# Side-chain variants of a minibinder against a PAR14-like RRM domain

The target is the PAR14-like first RRM domain-containing protein from Cyprininae.

Target sequence: MDEYPYPITVEGNWESEQAKSVKNKLQIYFQSKKKSQGGDCAVKYDDKSNSATILFKSSDIRDGVLSKAEHIITIDNQQTKLKVYKPSDIEEQADSTGQQVSRLITKCRIRTTMLL

Starting binder sequence: PSIVQILYELFKDNLDPIEEIIFILFLLELRYLDRNGLSKYYEKAVDYYSELYSKSYPRMKGYFKAMKNIIKDYN

Predicted starting complex, target first:
């Protein structure tokens, strides 16, 4: 299936102008079982908060990533430690300005095939 | 730096042994395209290799997706 229902939030110390490079590096890193204990995932980057959501296909893989003590990637030849945590289920459904899209996507699971 | 060098540096040390073999095979194809001025075919090469290997090696699908995005940003 092409769904990625198991999110984590990733924060680190990088410049907002590096966002595209960081997004690619996060995709590669969290795809790597060897480096991150991760696997097949999608990356959503939030320019506003300068952070990313990594969405995994399997809760076992997501939990494995969360259980790893330390996550480090290299940006501009400098090692950057990542803060990795499970987002609150309520944050995407709460009264934030972005929550309406999440609710529509959830409500419109039936419409996923129509968006193709 | 060349697209081959960019991808090599990003992916080295991240791949399991069999994934690395597939990656190196793809980089050789990309190097051929680069040397022959065929940069317009980079994305098609990604799609071809993804189709060829991703069923048997599912994690390669995500890696090829990342490579395609990097190639789009390179141009």

All structures and changes in binding described here are predictions, not measurements.

## The binder loop and the ends of helix 4

N14Y/K61R is a large gain for predicted binding. In the binder's loop, Y14 keeps the asparagine's contacts with target I28 and K35 and its backbone hydrogen bond to S32, and adds packing against Y29 and S32. On helix 4, R61 forms a salt bridge with target D40 in place of the lysine's with D2, despite lying near the like charge of target K57. Either mutation may account for the gain, and both pass into the new parent, the design on which further variants are built.

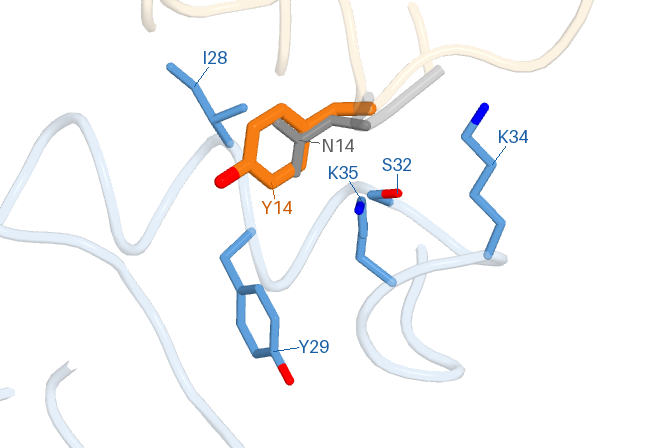
N14Y, with the old side chain in gray, the new one in orange, and target I28, Y29, S32, K34 and K35 in blue. Throughout, dashed lines are the polar contacts of just the one model drawn; only those that persist from model to model count as bonds in the text.

For Y14W, the predicted verdict is much worsened binding. Tyrosine lies against target I28, Y29, S32 and K35, whereas the tryptophan variant cannot be placed reliably on the target. The larger indole may not fit this patch.

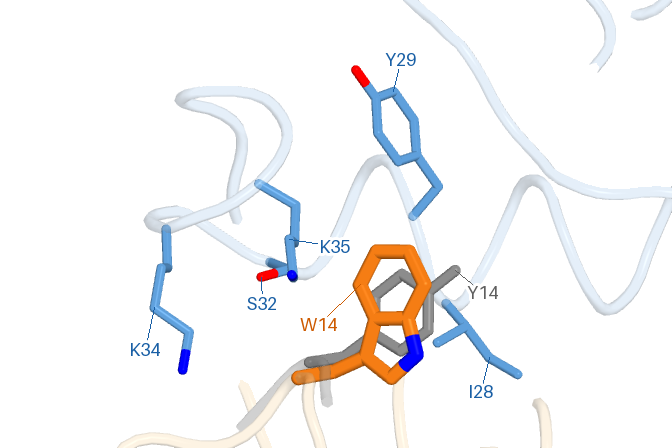
Y14W beside target I28, Y29, S32, K34 and K35.

The L15Y variant is expected to bind far worse than the parent. Loop residue L15 hydrogen-bonds to target K34 through its backbone, which tyrosine could in principle also do. No dependable complex emerges, so the contacts leave the loss unexplained.

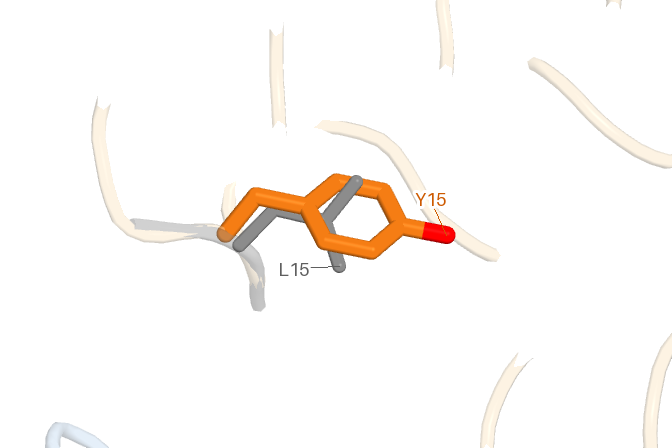
L15Y overlaid on the parent's pose, with no target residue near enough to draw.

Computed against the parent, D73E is about flat for binding. Near the end of helix 4, D73 forms a salt bridge with target K20. The longer glutamate instead rests against K20 and hydrogen-bonds to target N24, apparently an even trade. The parent keeps D73.

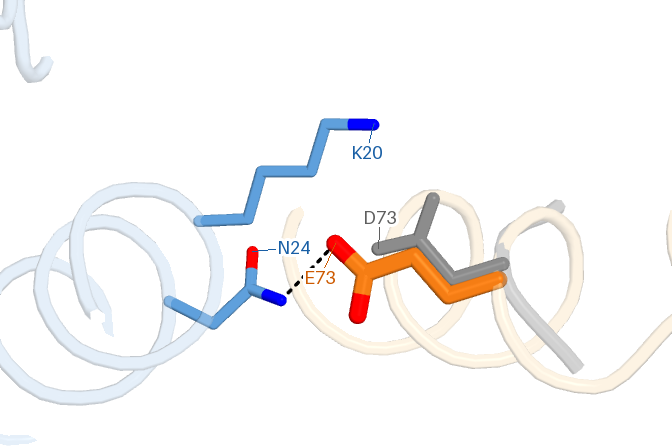
D73E with target K20 and N24.

Introduced at the start of helix 4, P58H severely impairs predicted binding. Proline only grazes target Q31 and D40, while histidine contacts D40 and hydrogen-bonds to it. Binder D13 gains a backbone hydrogen bond to target K34, but binder R61 loses its salt bridge with D40, suggesting that histidine displaces a more valuable partner.

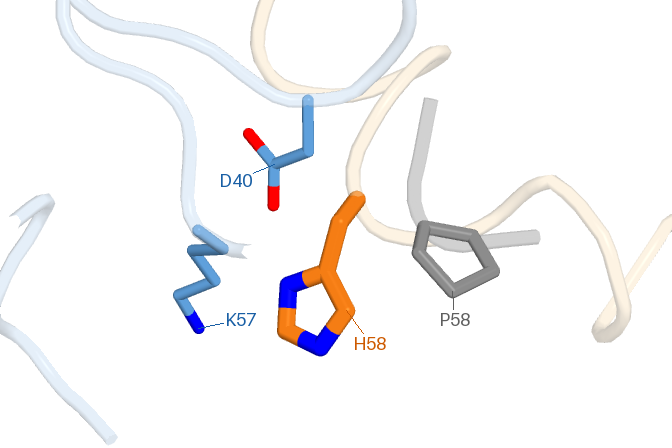
P58H with target D40 and K57.

## The binder face along the target helix

L10F/Y63L is a large loss for predicted binding. In the parent, L10 on helix 1 lightly contacts target K25 and I28. Y63 on helix 4 sits against target I28 and Q31 and hydrogen-bonds to the backbone of Q31 and S32. The variant has no reliable bound arrangement, and the effects of its two mutations cannot be separated.

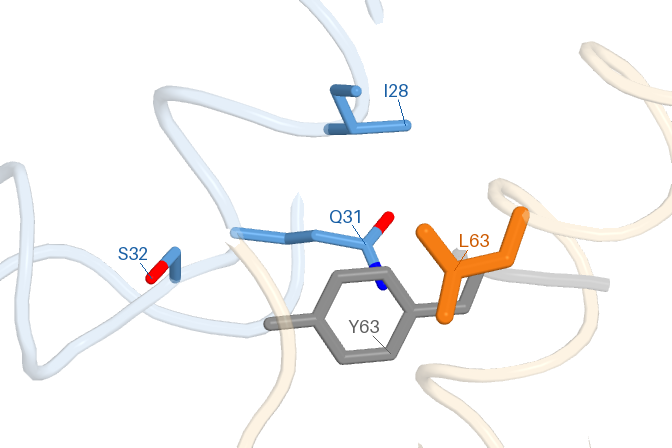
Y63L with target I28, Q31 and S32.

The modelled verdict on A66K is sharply worsened binding. Alanine on helix 4 nestles against target Q27 and I28, and with lysine the binder finds no convincing placement. There is probably too little room between the helices for a long, charged side chain.

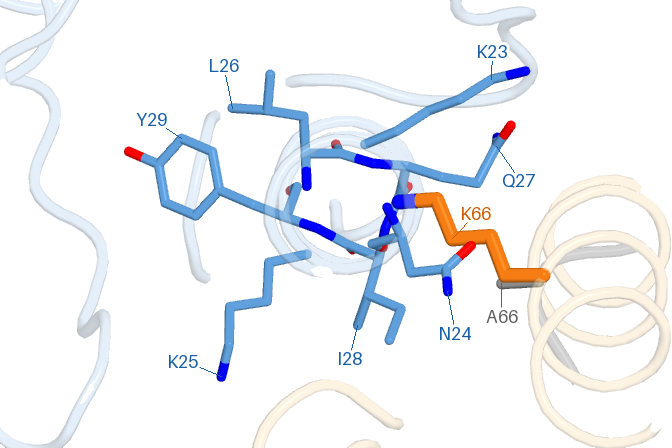
A66K overlaid on the parent's pose, with target residues K23 through Y29.

The N69T variant is predicted to bind worse. Threonine on helix 4 presses more closely against target N24 than asparagine does, but neighbouring binder I70 loses its own contact with N24. The β-branched threonine, less suited to a helix, may disturb the local packing.

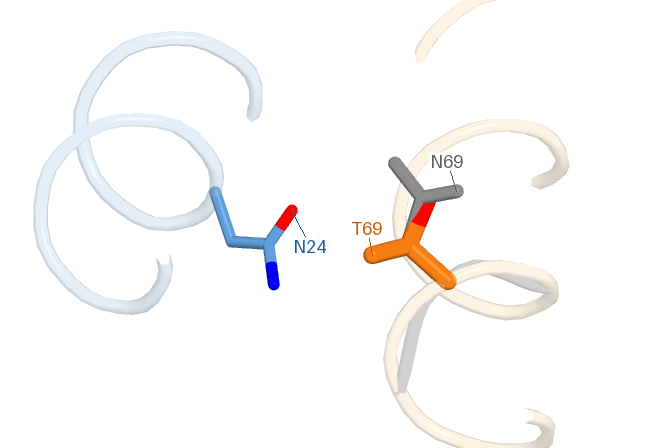
N69T near target N24, with the parent overlaid on the variant's pose.

Relative to the parent, L10Y/Y63L is computed to be negative for binding. Binder Y10 hydrogen-bonds to target S21 and lies against N24, K25 and I28, but binder L63 retains only packing with target Q31. Binder R59 trades packing with target Q31 and G39 for a hydrogen bond to the Q31 backbone, and binder R61 loses its salt bridge. The loss is smaller than with L10F/Y63L, perhaps because the hydroxyl of Y10 provides an anchor.

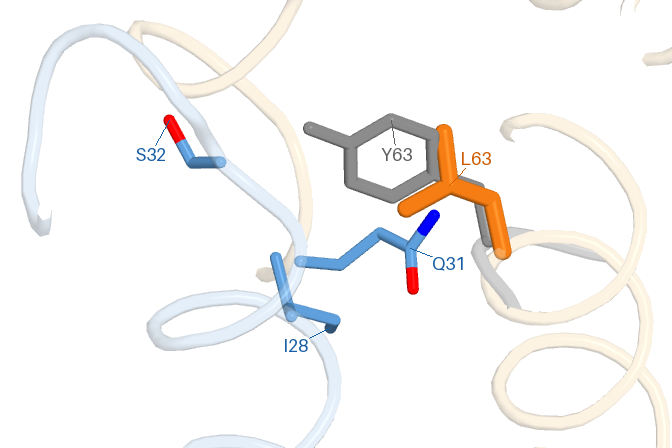
Y63L, from the L10Y/Y63L variant, with target I28, Q31 and S32.

When introduced into the parent, Y63F improves predicted binding. Removing the hydroxyl eliminates the hydrogen bonds to the target backbone, yet the ring stays against target I28 and Q31 and now also meets S32. Those bonds may not have repaid the cost of stripping water from the hydroxyl. The gain comes despite binder R59 nearing the positive charge of target K33, and this variant becomes the parent.

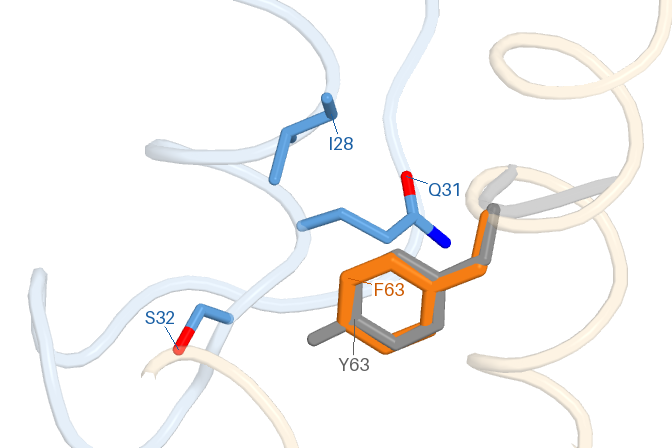
Y63F against target I28, Q31 and S32.

F63A is a loss for predicted binding. Alanine makes no lasting target contact, and binder R59 loses its backbone hydrogen bond to target Q31 and its contact with K33. New interactions, of binder P58 with target D40 and binder N69 with target N24, do not make up the difference. The ring appears both to fill space and to hold nearby contacts in place.

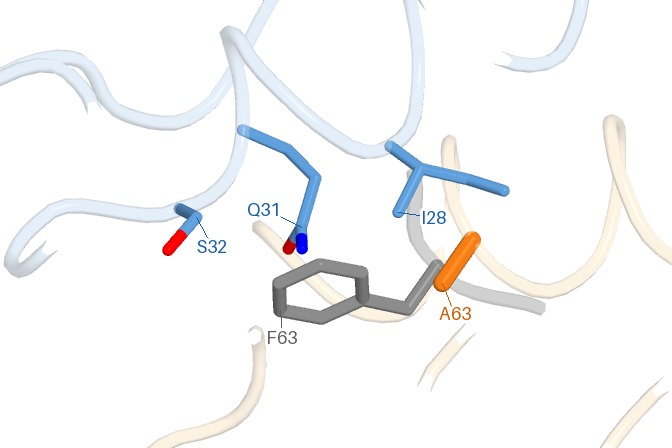
F63A with target I28, Q31 and S32.

## Helix 4 and the target's polar side chains

For R59W/D73V, the computed verdict is worsened binding. Binder W59 keeps the backbone hydrogen bond to target Q31 but shifts its packing from K33 and G39 to D40. Binder V73 cannot form the salt bridge with target K20, and binder F63 loses contact with target S32. Either mutation could be responsible.

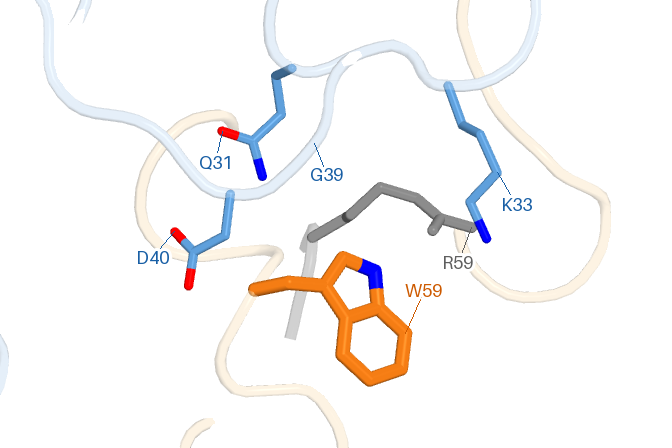
R59W among target Q31, K33, G39 and D40.

The I70M variant is expected to bind about as well as the parent. Methionine only skims target N24, which isoleucine contacts more fully. Binder A66 (through its backbone) and N69 gain hydrogen bonds to N24, while A66 loses contact with target Q27. These shifts seem to cancel, and I70 stays.

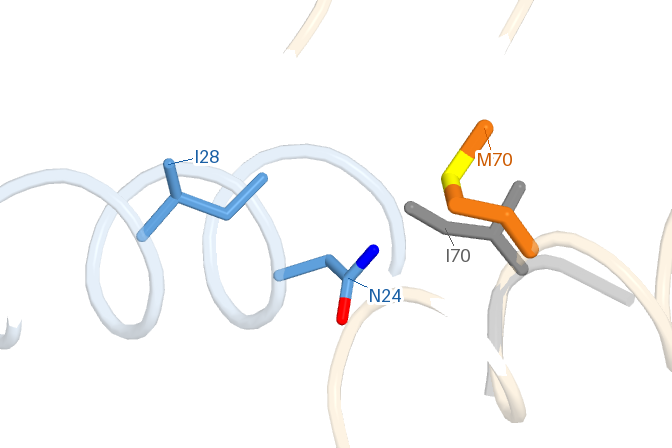
I70M with target N24 and I28.

Computed against the parent, D16S/R61Q is strongly negative for binding. Loop residue D16 sits at the fringe of target K33 and K34, and binder R61 pairs with target D40. With both charges removed, the binder's position is uncertain. Lost electrostatic attraction is a plausible cause, though neither mutation is tested alone.

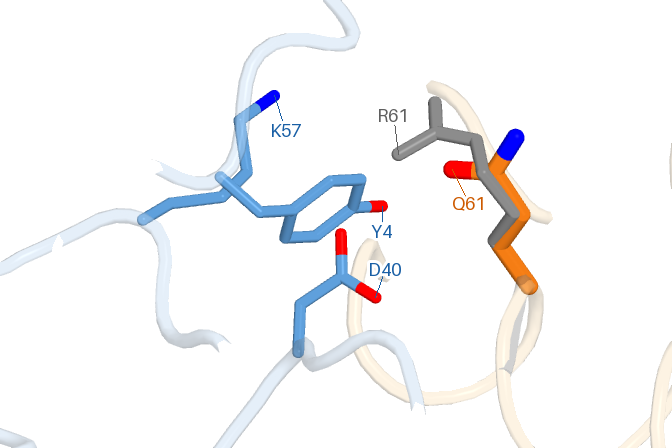
R61Q overlaid on the parent's pose, with target Y4, D40 and K57.

Placed in helix 4, G62Y greatly impairs modelled binding. Glycine lies just within reach of target Q27, Q31 and D40, and the variant yields no trustworthy complex. A bulky ring here probably obstructs the approach of the helix.

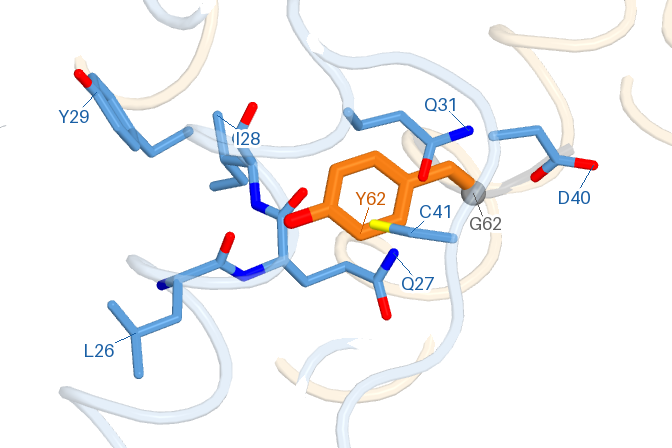
G62Y overlaid on the parent's pose, with target residues including Q27, Q31, D40 and C41.

K65E is a gain for predicted binding. Both lysine and glutamate make only marginal contact with target Q27, although binder R61 gains packing against target D40. Direct contacts explain little, but glutamate might steady R61, one helical turn away, or better suit a lysine-rich target surface. The mutation is kept.

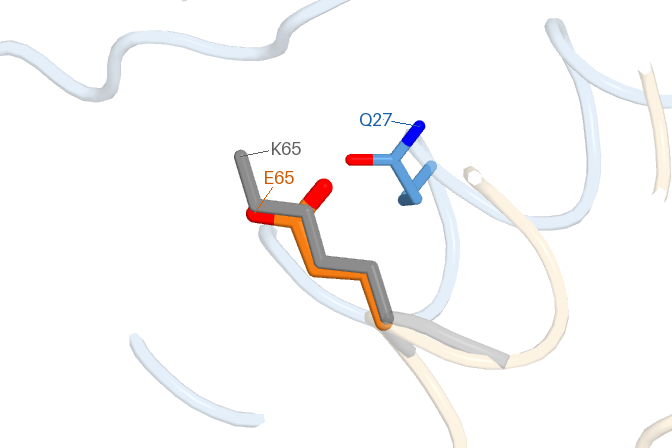
K65E near target Q27.

## The whole interface

The best design carries N14Y/K61R/Y63F/K65E and is predicted to bind far better than the starting binder, with a confidently modelled interface.

Final binder sequence: PSIVQILYELFKDYLDPIEEIIFILFLLELRYLDRNGLSKYYEKAVDYYSELYSKSYPRMRGFFEAMKNIIKDYN

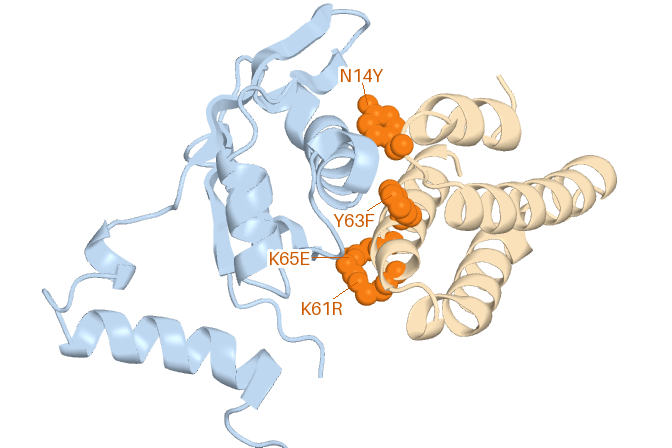
The final complex, with the target in pale blue, the binder in pale orange and side chains that differ from the start as orange spheres.

The predictions favor a binder that gathers aromatic rings around target I28, supplied here by F11, Y14 and F63. Position 14 prefers tyrosine to tryptophan, and position 63 prefers phenylalanine to tyrosine or alanine. Small side chains suit binder positions 62 and 66, while position 70 accepts isoleucine or methionine beside target N24.

Around this core, the favored design pairs binder R61 with target D40 and places an acidic residue at position 73 near target K20. It also has glutamate at position 65 and backbone hydrogen bonds from binder Y14, L15 and R59 to target S32, K34 and Q31, respectively. The predictions argue against bulk at binder positions 62 and 66, tyrosine at 15, histidine at 58 and threonine at 69. Every variant that gives up the salt bridge to target D40 also fares worse, although none isolates its contribution.